The target is a DUF296 domain-containing protein from Streptomyces, and the sequence shown may be a single domain of it. Its binding site lies mainly on β-strands, where hydrophobic side chains such as Ile34, Phe65 and Val80 sit among small and polar residues, with loops at the margins.

Target sequence: MLTIEIPQDVEMMGRLTEELERRGVRDGAIASVIGAVDECTVSTMPRGDASSDVLRTYTDPLEMFGSGEVRDGVPHVHAVFGTADGSAVAGHVHAATARTWFVRVYVIPSA

The binder is a 71-residue miniprotein with three helices.

Starting design: SRKMSPEQLEAFKRAAVDHATRALGREYRLAKKVGDLDAFLEVLPIQLAALRAVLESGGDPGDIARRLSRH

Computed backbone of the complex, before any changes:
Amino acid sequence: MLTIEIPQDVEMMGRLTEELERRGVRDGAIASVIGAVDECTVSTMPRGDASSDVLRTYTDPLEMFGSGEVRDGVPHVHAVFGTADGSAVAGHVHAATARTWFVRVYVIPSA
Amino acid sequence: SRKMSPEQLEAFKRAAVDHATRALGREYRLAKKVGDLDAFLEVLPIQLAALRAVLESGGDPGDIARRLSRH
């Protein structure tokens, strides 16, 4: 199992891709994504339209909990975020950046 | 600072349970389809430990990370 730490002020999806490449991980499970971010962009499918994604960007501090997979060197992360308005947002993570905390990613490479 | 209200924390914990349930279900179905149950059994304890850390937390991300990896 690999642990990948995403530092502050670094966009996690880009850094995660770089770290996976550096470590030679092409395929595997992203067992957990834990942390808090200050910005994120997430997508979901609109109701009744499975062919398009709706992107939303949040700029408030958000707790996150996620998981996913690595396919052909590309990480795919789905996560839930705790929002300031008392709801939770779930979706595919396109980007996320921590400014005061961090993000930690646990990866299990495929054999 | 960044503490969730009790209502926000409960919503987040419920969403985390829903997410983990769906994620594990997908991992099991994949493992069964390809005949590789060991891959699922490797993910399961990590996913459960992460969920436990979220459910036991007070909404502090540092506390969640400590429970998962350093304790």

Each candidate modifies the working design, the best so far, and is compared with it. All structures and outcomes come from computation, with no assay behind them.

## Candidate 1: L51W

Against the working design, the L51W variant is predicted to bind more weakly. The binder's Leu51, in helix 2, only grazes the target's Phe65. With tryptophan there, no reliable pose emerges, so the indole may be too bulky for the space. Leucine stays.

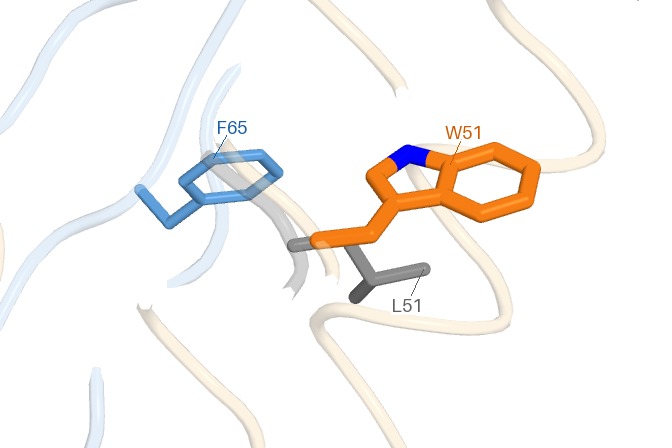
L51W near the target's Phe65, with the old side chain in gray, the new one in orange and target residues in blue. The close-ups each come from a single predicted structure, whose polar contacts are dashed; a bond that most other predictions lack is treated as absent in the text.

## Candidate 2: G62V/R70L

G62V/R70L is a predicted gain for binding. In helix 3, the binder's Gly62 hardly reaches the target's Trp101, whereas valine packs against it. Binder position 70 makes no stable contact as arginine or leucine. Elsewhere, some packing is exchanged, and the binder's Ser69 loses its hydrogen bond to the target's Arg104. Covering the indole with a nonpolar side chain plausibly helps, but neither substitution is tested alone. Both enter the working design.

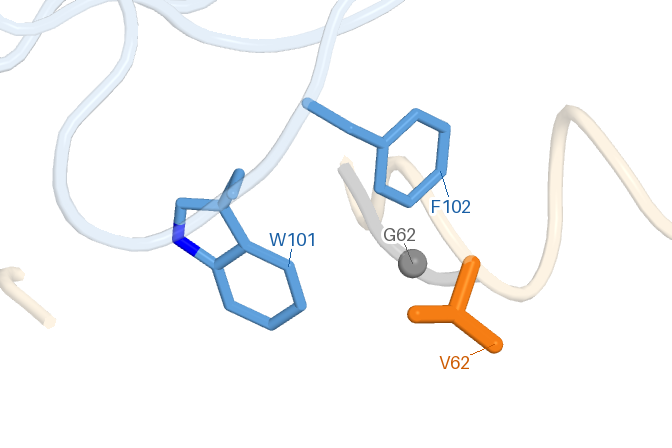
G62V with the target's Trp101 and Phe102.

## Candidate 3: P61L

With P61L, predicted affinity falls. The binder's Pro61, at the start of helix 3, packs against the target's Gly35, Ala36, Glu63, Trp101 and Phe102. Leucine gives up Gly35 and Phe102, suggesting that its forked end fits this surface less well than the compact ring. Proline is retained.

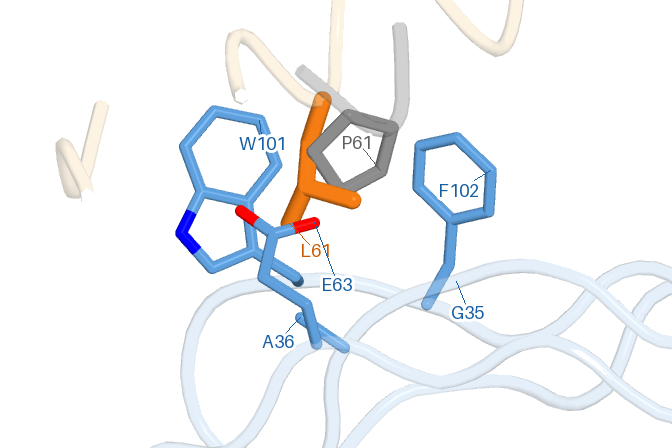
P61L with the target's Gly35, Ala36, Glu63, Trp101 and Phe102.

## Candidate 4: V34R

The V34R variant is predicted to bind more tightly than the working design. Neither side chain at this helix 1 position holds a contact with the target, although the binder's Leu68 regains packing on the target's Ile34. Arginine generally suits an exposed helix better than valine, but the contacts offer no direct explanation. V34R is carried forward.

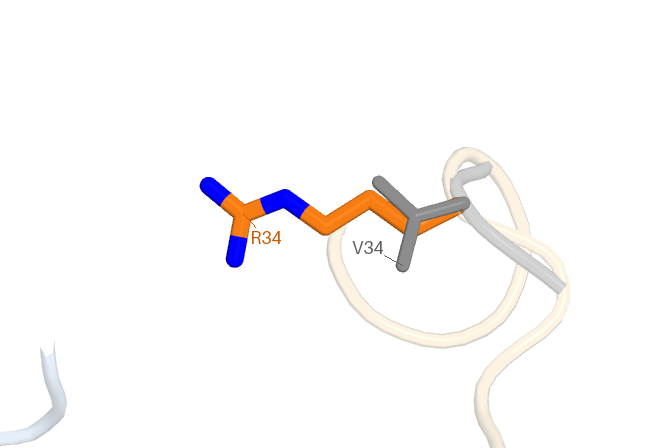
V34R, with no target residue close enough to be drawn.

## Candidate 5: A16F

A16F is a large predicted loss for binding. The binder's Ala16, in helix 1, rests on the target's Phe65. With phenylalanine, the complex cannot be modelled with confidence. The methyl group probably fills a tight space that has no room for another ring, and alanine stays.

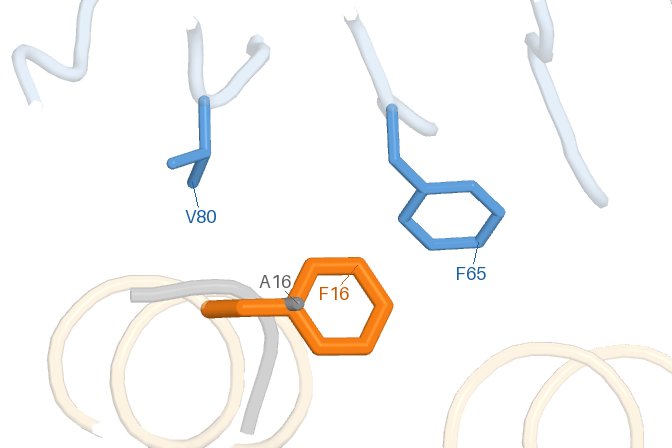
A16F with the target's Phe65 and Val80.

## Candidate 6: Q8L

Q8L lowers the binder's predicted affinity. The binder's Gln8, early in helix 1, hydrogen-bonds to the backbone of the target's Thr83 and Ala84. Leucine packs against target residues Gly82, Thr83, Gly86 and Ser87, but cannot satisfy backbone polar groups. The added packing apparently fails to repay that loss, so glutamine remains.

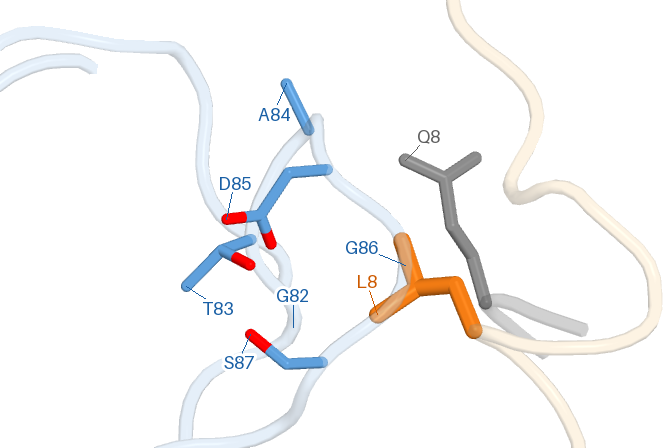
Q8L beside the target segment from Gly82 to Ser87.

## Candidate 7: A20S

Set against the working design, the A20S variant binds more tightly in the prediction. Alanine and serine at this helix 1 position both just brush the target's Phe65. The hydroxyl makes no new hydrogen bond to the target, leaving the gain unexplained by the contacts. A20S is kept.

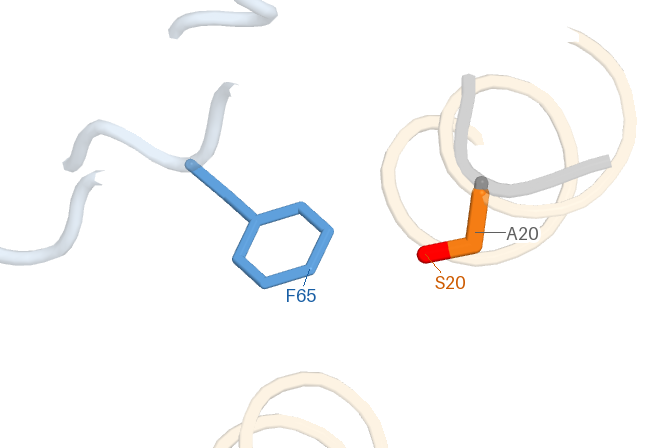
A20S near the target's Phe65.

## Candidate 8: H19T/V62W

For binding, H19T/V62W is a large computed loss. The binder's His19, in helix 1, packs against the target's Phe65, Gly66, His78 and Val80 and hydrogen-bonds to Ser67, while the binder's Val62 lies on the target's Trp101. The variant has no dependable pose. Threonine may be too short to replace the imidazole, or tryptophan too large for valine's place; the pair cannot tell us which. Neither is adopted.

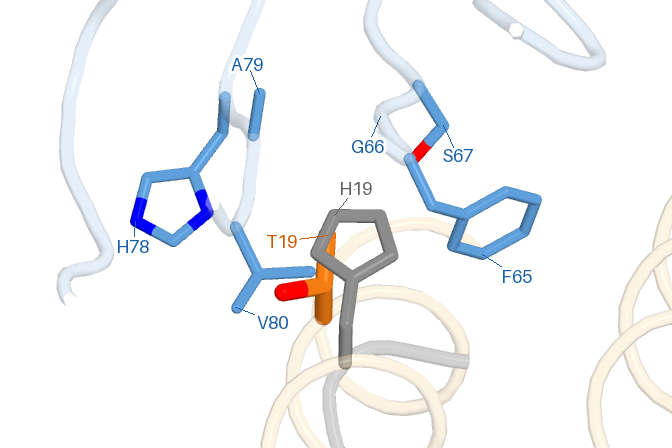
H19T with the target's Phe65, Gly66, Ser67, His78, Ala79 and Val80.

## Candidate 9: A50V

When A50V is introduced, predicted affinity falls sharply. The binder's Ala50, in helix 2, packs on the target's Phe65. Valine keeps that contact and also reaches the target's Ser32, so no lost contact accounts for the drop. Its branched side chain may sit awkwardly among its present neighbours. The working design is unchanged.

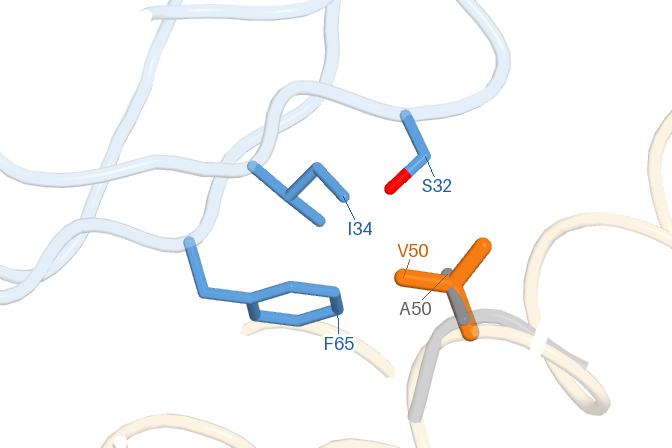
A50V with the target's Ser32, Ile34 and Phe65.

## Candidate 10: L68A

The L68A variant is expected to bind more weakly than the working design. The binder's Leu68, just past helix 3, packs against the target's Ile34 and Tyr106, which alanine scarcely reaches. The loss of hydrophobic cover probably outweighs a restored hydrogen bond from the binder's Ser69 to the target's Arg104. Leucine stays.

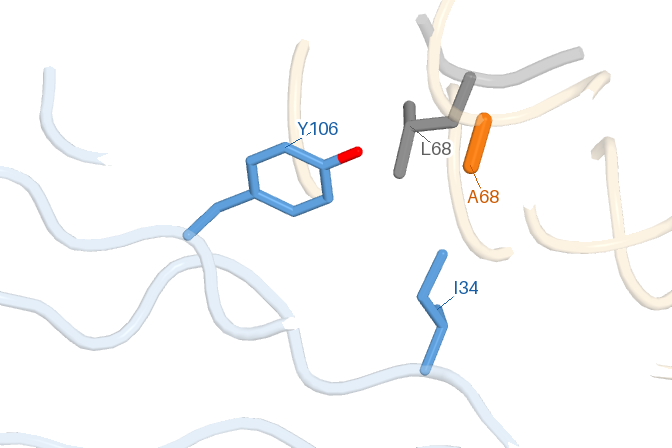
L68A with the target's Ile34 and Tyr106.

## Candidate 11: Q8L/E27S/L68N

Q8L/E27S/L68N amounts to a large predicted loss. In the binder, Leu8 again forfeits the hydrogen bonds to the target backbone, Ser27 loses glutamate's faint contact with the target's Gly68, and Asn68 keeps the target's Ile34 but not Tyr106. The binder's Phe12 also slips off the target's Phe65 and Gly82. Q8L is unfavorable alone, and its companions may deepen the loss, though their shares are unknown. None is kept.

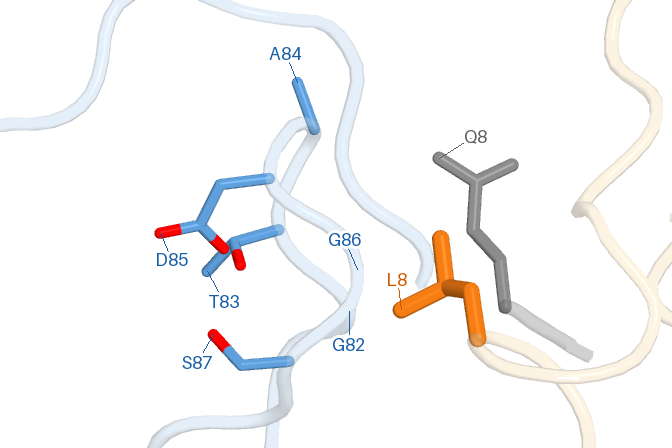
Q8L beside target residues Gly82 through Ser87.

## Candidate 12: P61M

Through P61M, the binder's predicted affinity rises. Methionine gives up proline's contacts with the target's Trp101 and Phe102 but holds Gly35 and Glu63. Unlike proline, it has a backbone NH, and its backbone now hydrogen-bonds to the target's Glu63. The binder's Arg2 gains a salt bridge to that glutamate, although the binder's Phe12 loses some packing. Since leucine also has an NH, the advantage may depend on methionine's flexible, unbranched chain staying against Gly35. P61M joins the working design.

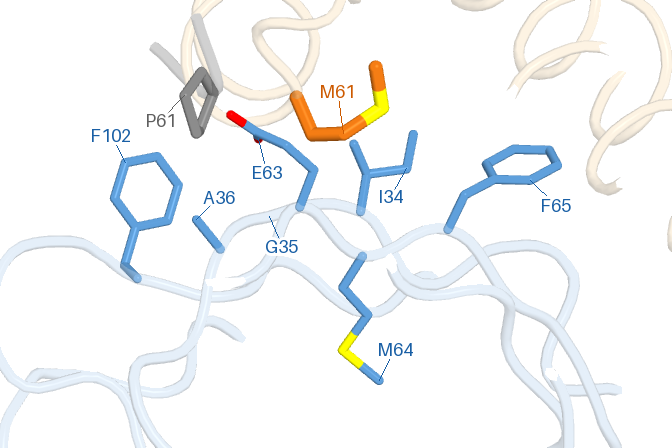
P61M with the target's Ile34, Gly35, Ala36, Glu63, Met64, Phe65 and Phe102.

## Candidate 13: S57I

Compared with the working design, the S57I variant is predicted to bind far more weakly. Binder position 57, in the loop before helix 3, holds no target contact in either form, though the binder's Arg66 loses its packing on the target's Phe102. The contacts explain little; isoleucine may disturb the turn that places helix 3. Serine stays.

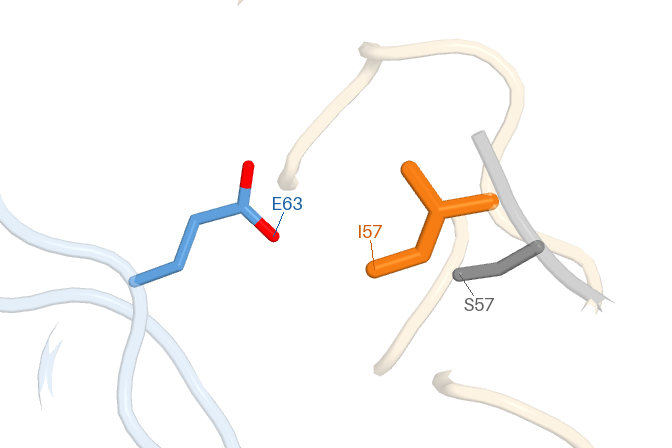
S57I near the target's Glu63.

## Candidate 14: E27F/I46V

E27F/I46V is a heavy loss for modelled binding. In helix 1, the binder's Glu27 only skims the target, while phenylalanine packs on the target's Ala29 and Ser67. In helix 2, shortening the binder's Ile46 to valine preserves contact with the target's Met1 and Ala31 but loses Ile108. Either a misplaced ring or thinner packing could be responsible, and both substitutions are dropped.

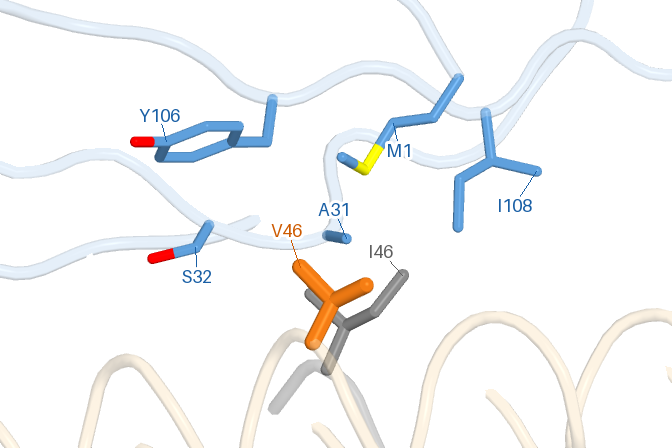
I46V with the target's Met1, Ala31, Ser32, Tyr106 and Ile108.

## Candidate 15: E27F/M61L

With E27F/M61L, computed affinity drops steeply. The binder's Phe27 again lies on the target's Ala29 and Ser67. Its Leu61 keeps the backbone hydrogen bond to the target's Glu63 but loses Gly35, and the salt bridge from the binder's Arg2 disappears. This echoes leucine's earlier showing at position 61, although the accompanying phenylalanine prevents assigning the loss to it. Neither is carried forward.

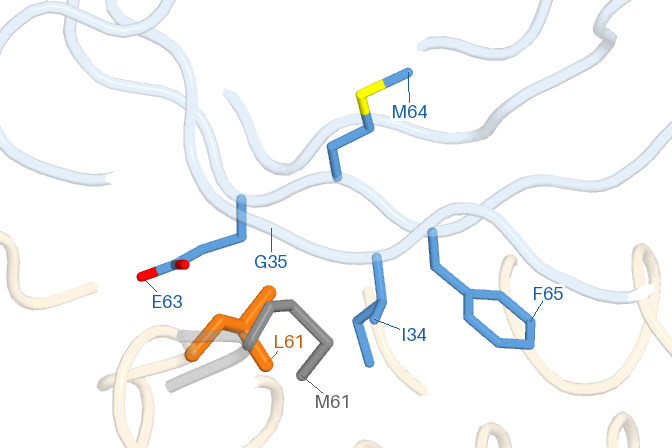
M61L with the target's Ile34, Gly35, Glu63, Met64 and Phe65.

## Candidate 16: V43A/Q47H/A50V

The V43A/Q47H/A50V variant is predicted to bind more tightly than the working design. All three substitutions lie along one face of helix 2. The binder's Ala43 settles on the target's Ala31, where valine only brushed Ala29 and Ile108. Its His47 preserves glutamine's hydrogen bond to the Ala31 backbone and adds packing on the target's Phe65. Its Val50 spans the target's Ser32, Ile34 and Phe65.

A50V alone was strongly unfavorable in an earlier working design, so context appears to matter. The smaller residue at 43 may let the helix reseat, but no single substitution can be credited. All three are adopted.

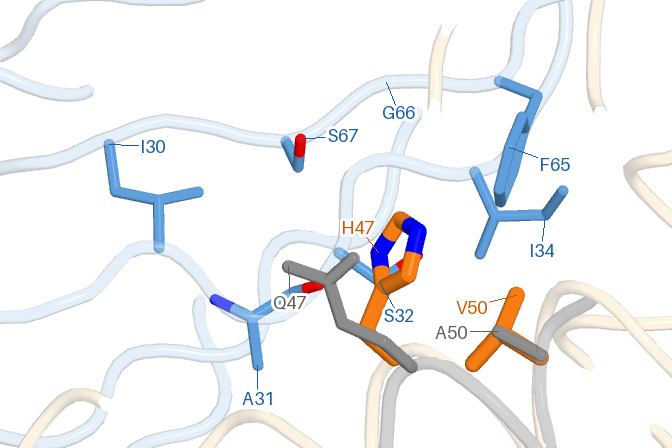
Q47H and A50V with the target's Ile30, Ala31, Ser32, Ile34, Phe65, Gly66 and Ser67.

## Candidate 17: E27F

E27F by itself is a predicted loss for binding. In this working design, the binder's Glu27 hydrogen-bonds to the target's Ser67 and the backbone of Gly68, despite the like charge of the target's Glu69 nearby. Phenylalanine trades these bonds for packing on target residues Ala29, Ile30, Ala31 and Ser67. Every candidate carrying this ring has fared worse, suggesting that the site suits a polar group better than aromatic bulk. Glutamate stays.

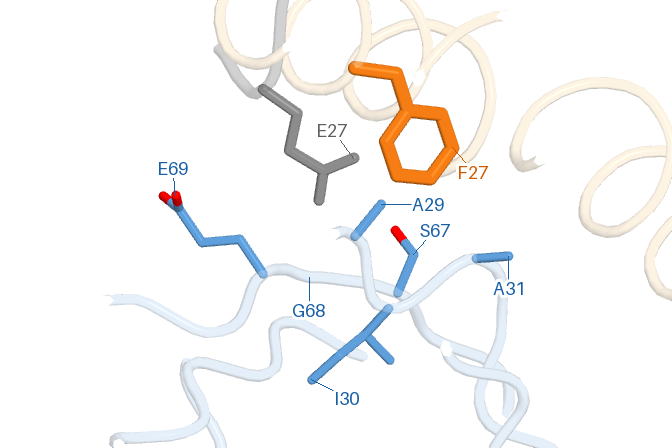
E27F with the target's Ala29, Ile30, Ala31, Ser67, Gly68 and Glu69.

## Candidate 18: R34S/H47Q/L51I

R34S/H47Q/L51I greatly lowers predicted affinity. The binder's Ser34 loses arginine's marginal contacts with the target's Gly28, Val70 and Arg71. Its Gln47 has neither histidine's hydrogen bond to the target's Ala31 nor its packing on Phe65, while its Ile51 still touches Phe65 as leucine did. The binder's Ile46 also leaves the target's Met1 and Ile108. Helix 2 seems to lose its seating, though the cause is not isolated. None is kept.

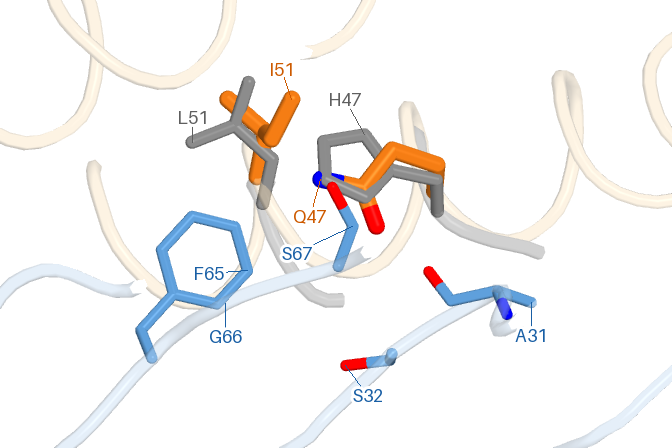
H47Q and L51I with the target's Ala31, Ser32, Phe65, Gly66 and Ser67.

## The final design

The best design overall is candidate 16, which carries A20S/V34R/V43A/Q47H/A50V/P61M/G62V/R70L. It is predicted to bind far better than the starting design, and its interface is modelled with confidence.

Final design: SRKMSPEQLEAFKRAAVDHSTRALGREYRLAKKRGDLDAFLEALPIHLAVLRAVLESGGDMVDIARRLSLH

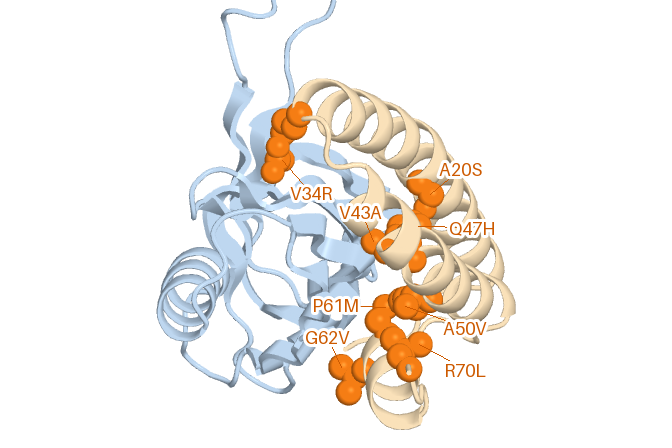
The whole final complex, with the target in pale blue, the binder in pale orange and side chains that differ from the start as orange spheres.

## What the target asks of a binder

The predictions favor a close-fitting collar around the target's Phe65, formed by the binder's Ala16, His19, His47, Val50, Leu51 and Val54. Large aromatics at 16 or 51 are disfavored, and valine at 50 is favored only in the company of Ala43 and His47.

Hydrophobic cover extends outward from there. The binder's Phe12 lies over the target's Val80 and Phe81, Ile46 over Met1, Ala31 and Ile108, and Val62 over Trp101 and Phe102. At binder position 61, flexible methionine is preferred to proline or leucine. At 68, leucine is preferred to alanine, even though it is not among the final design's stable contacts.

Where the target presents backbone or hydroxyl groups, the predictions favor hydrogen-bonding partners: the binder's Gln8 for the target's Ala84, His19 and Glu27 for the region of Ser67 and Gly68, and His47 for Ala31. Trading these bonds for nonpolar packing at 8 or 27 is best avoided. Finally, binder positions with little direct contact still count, with serine favored at 20, arginine at 34, and serine over isoleucine in the loop at 57.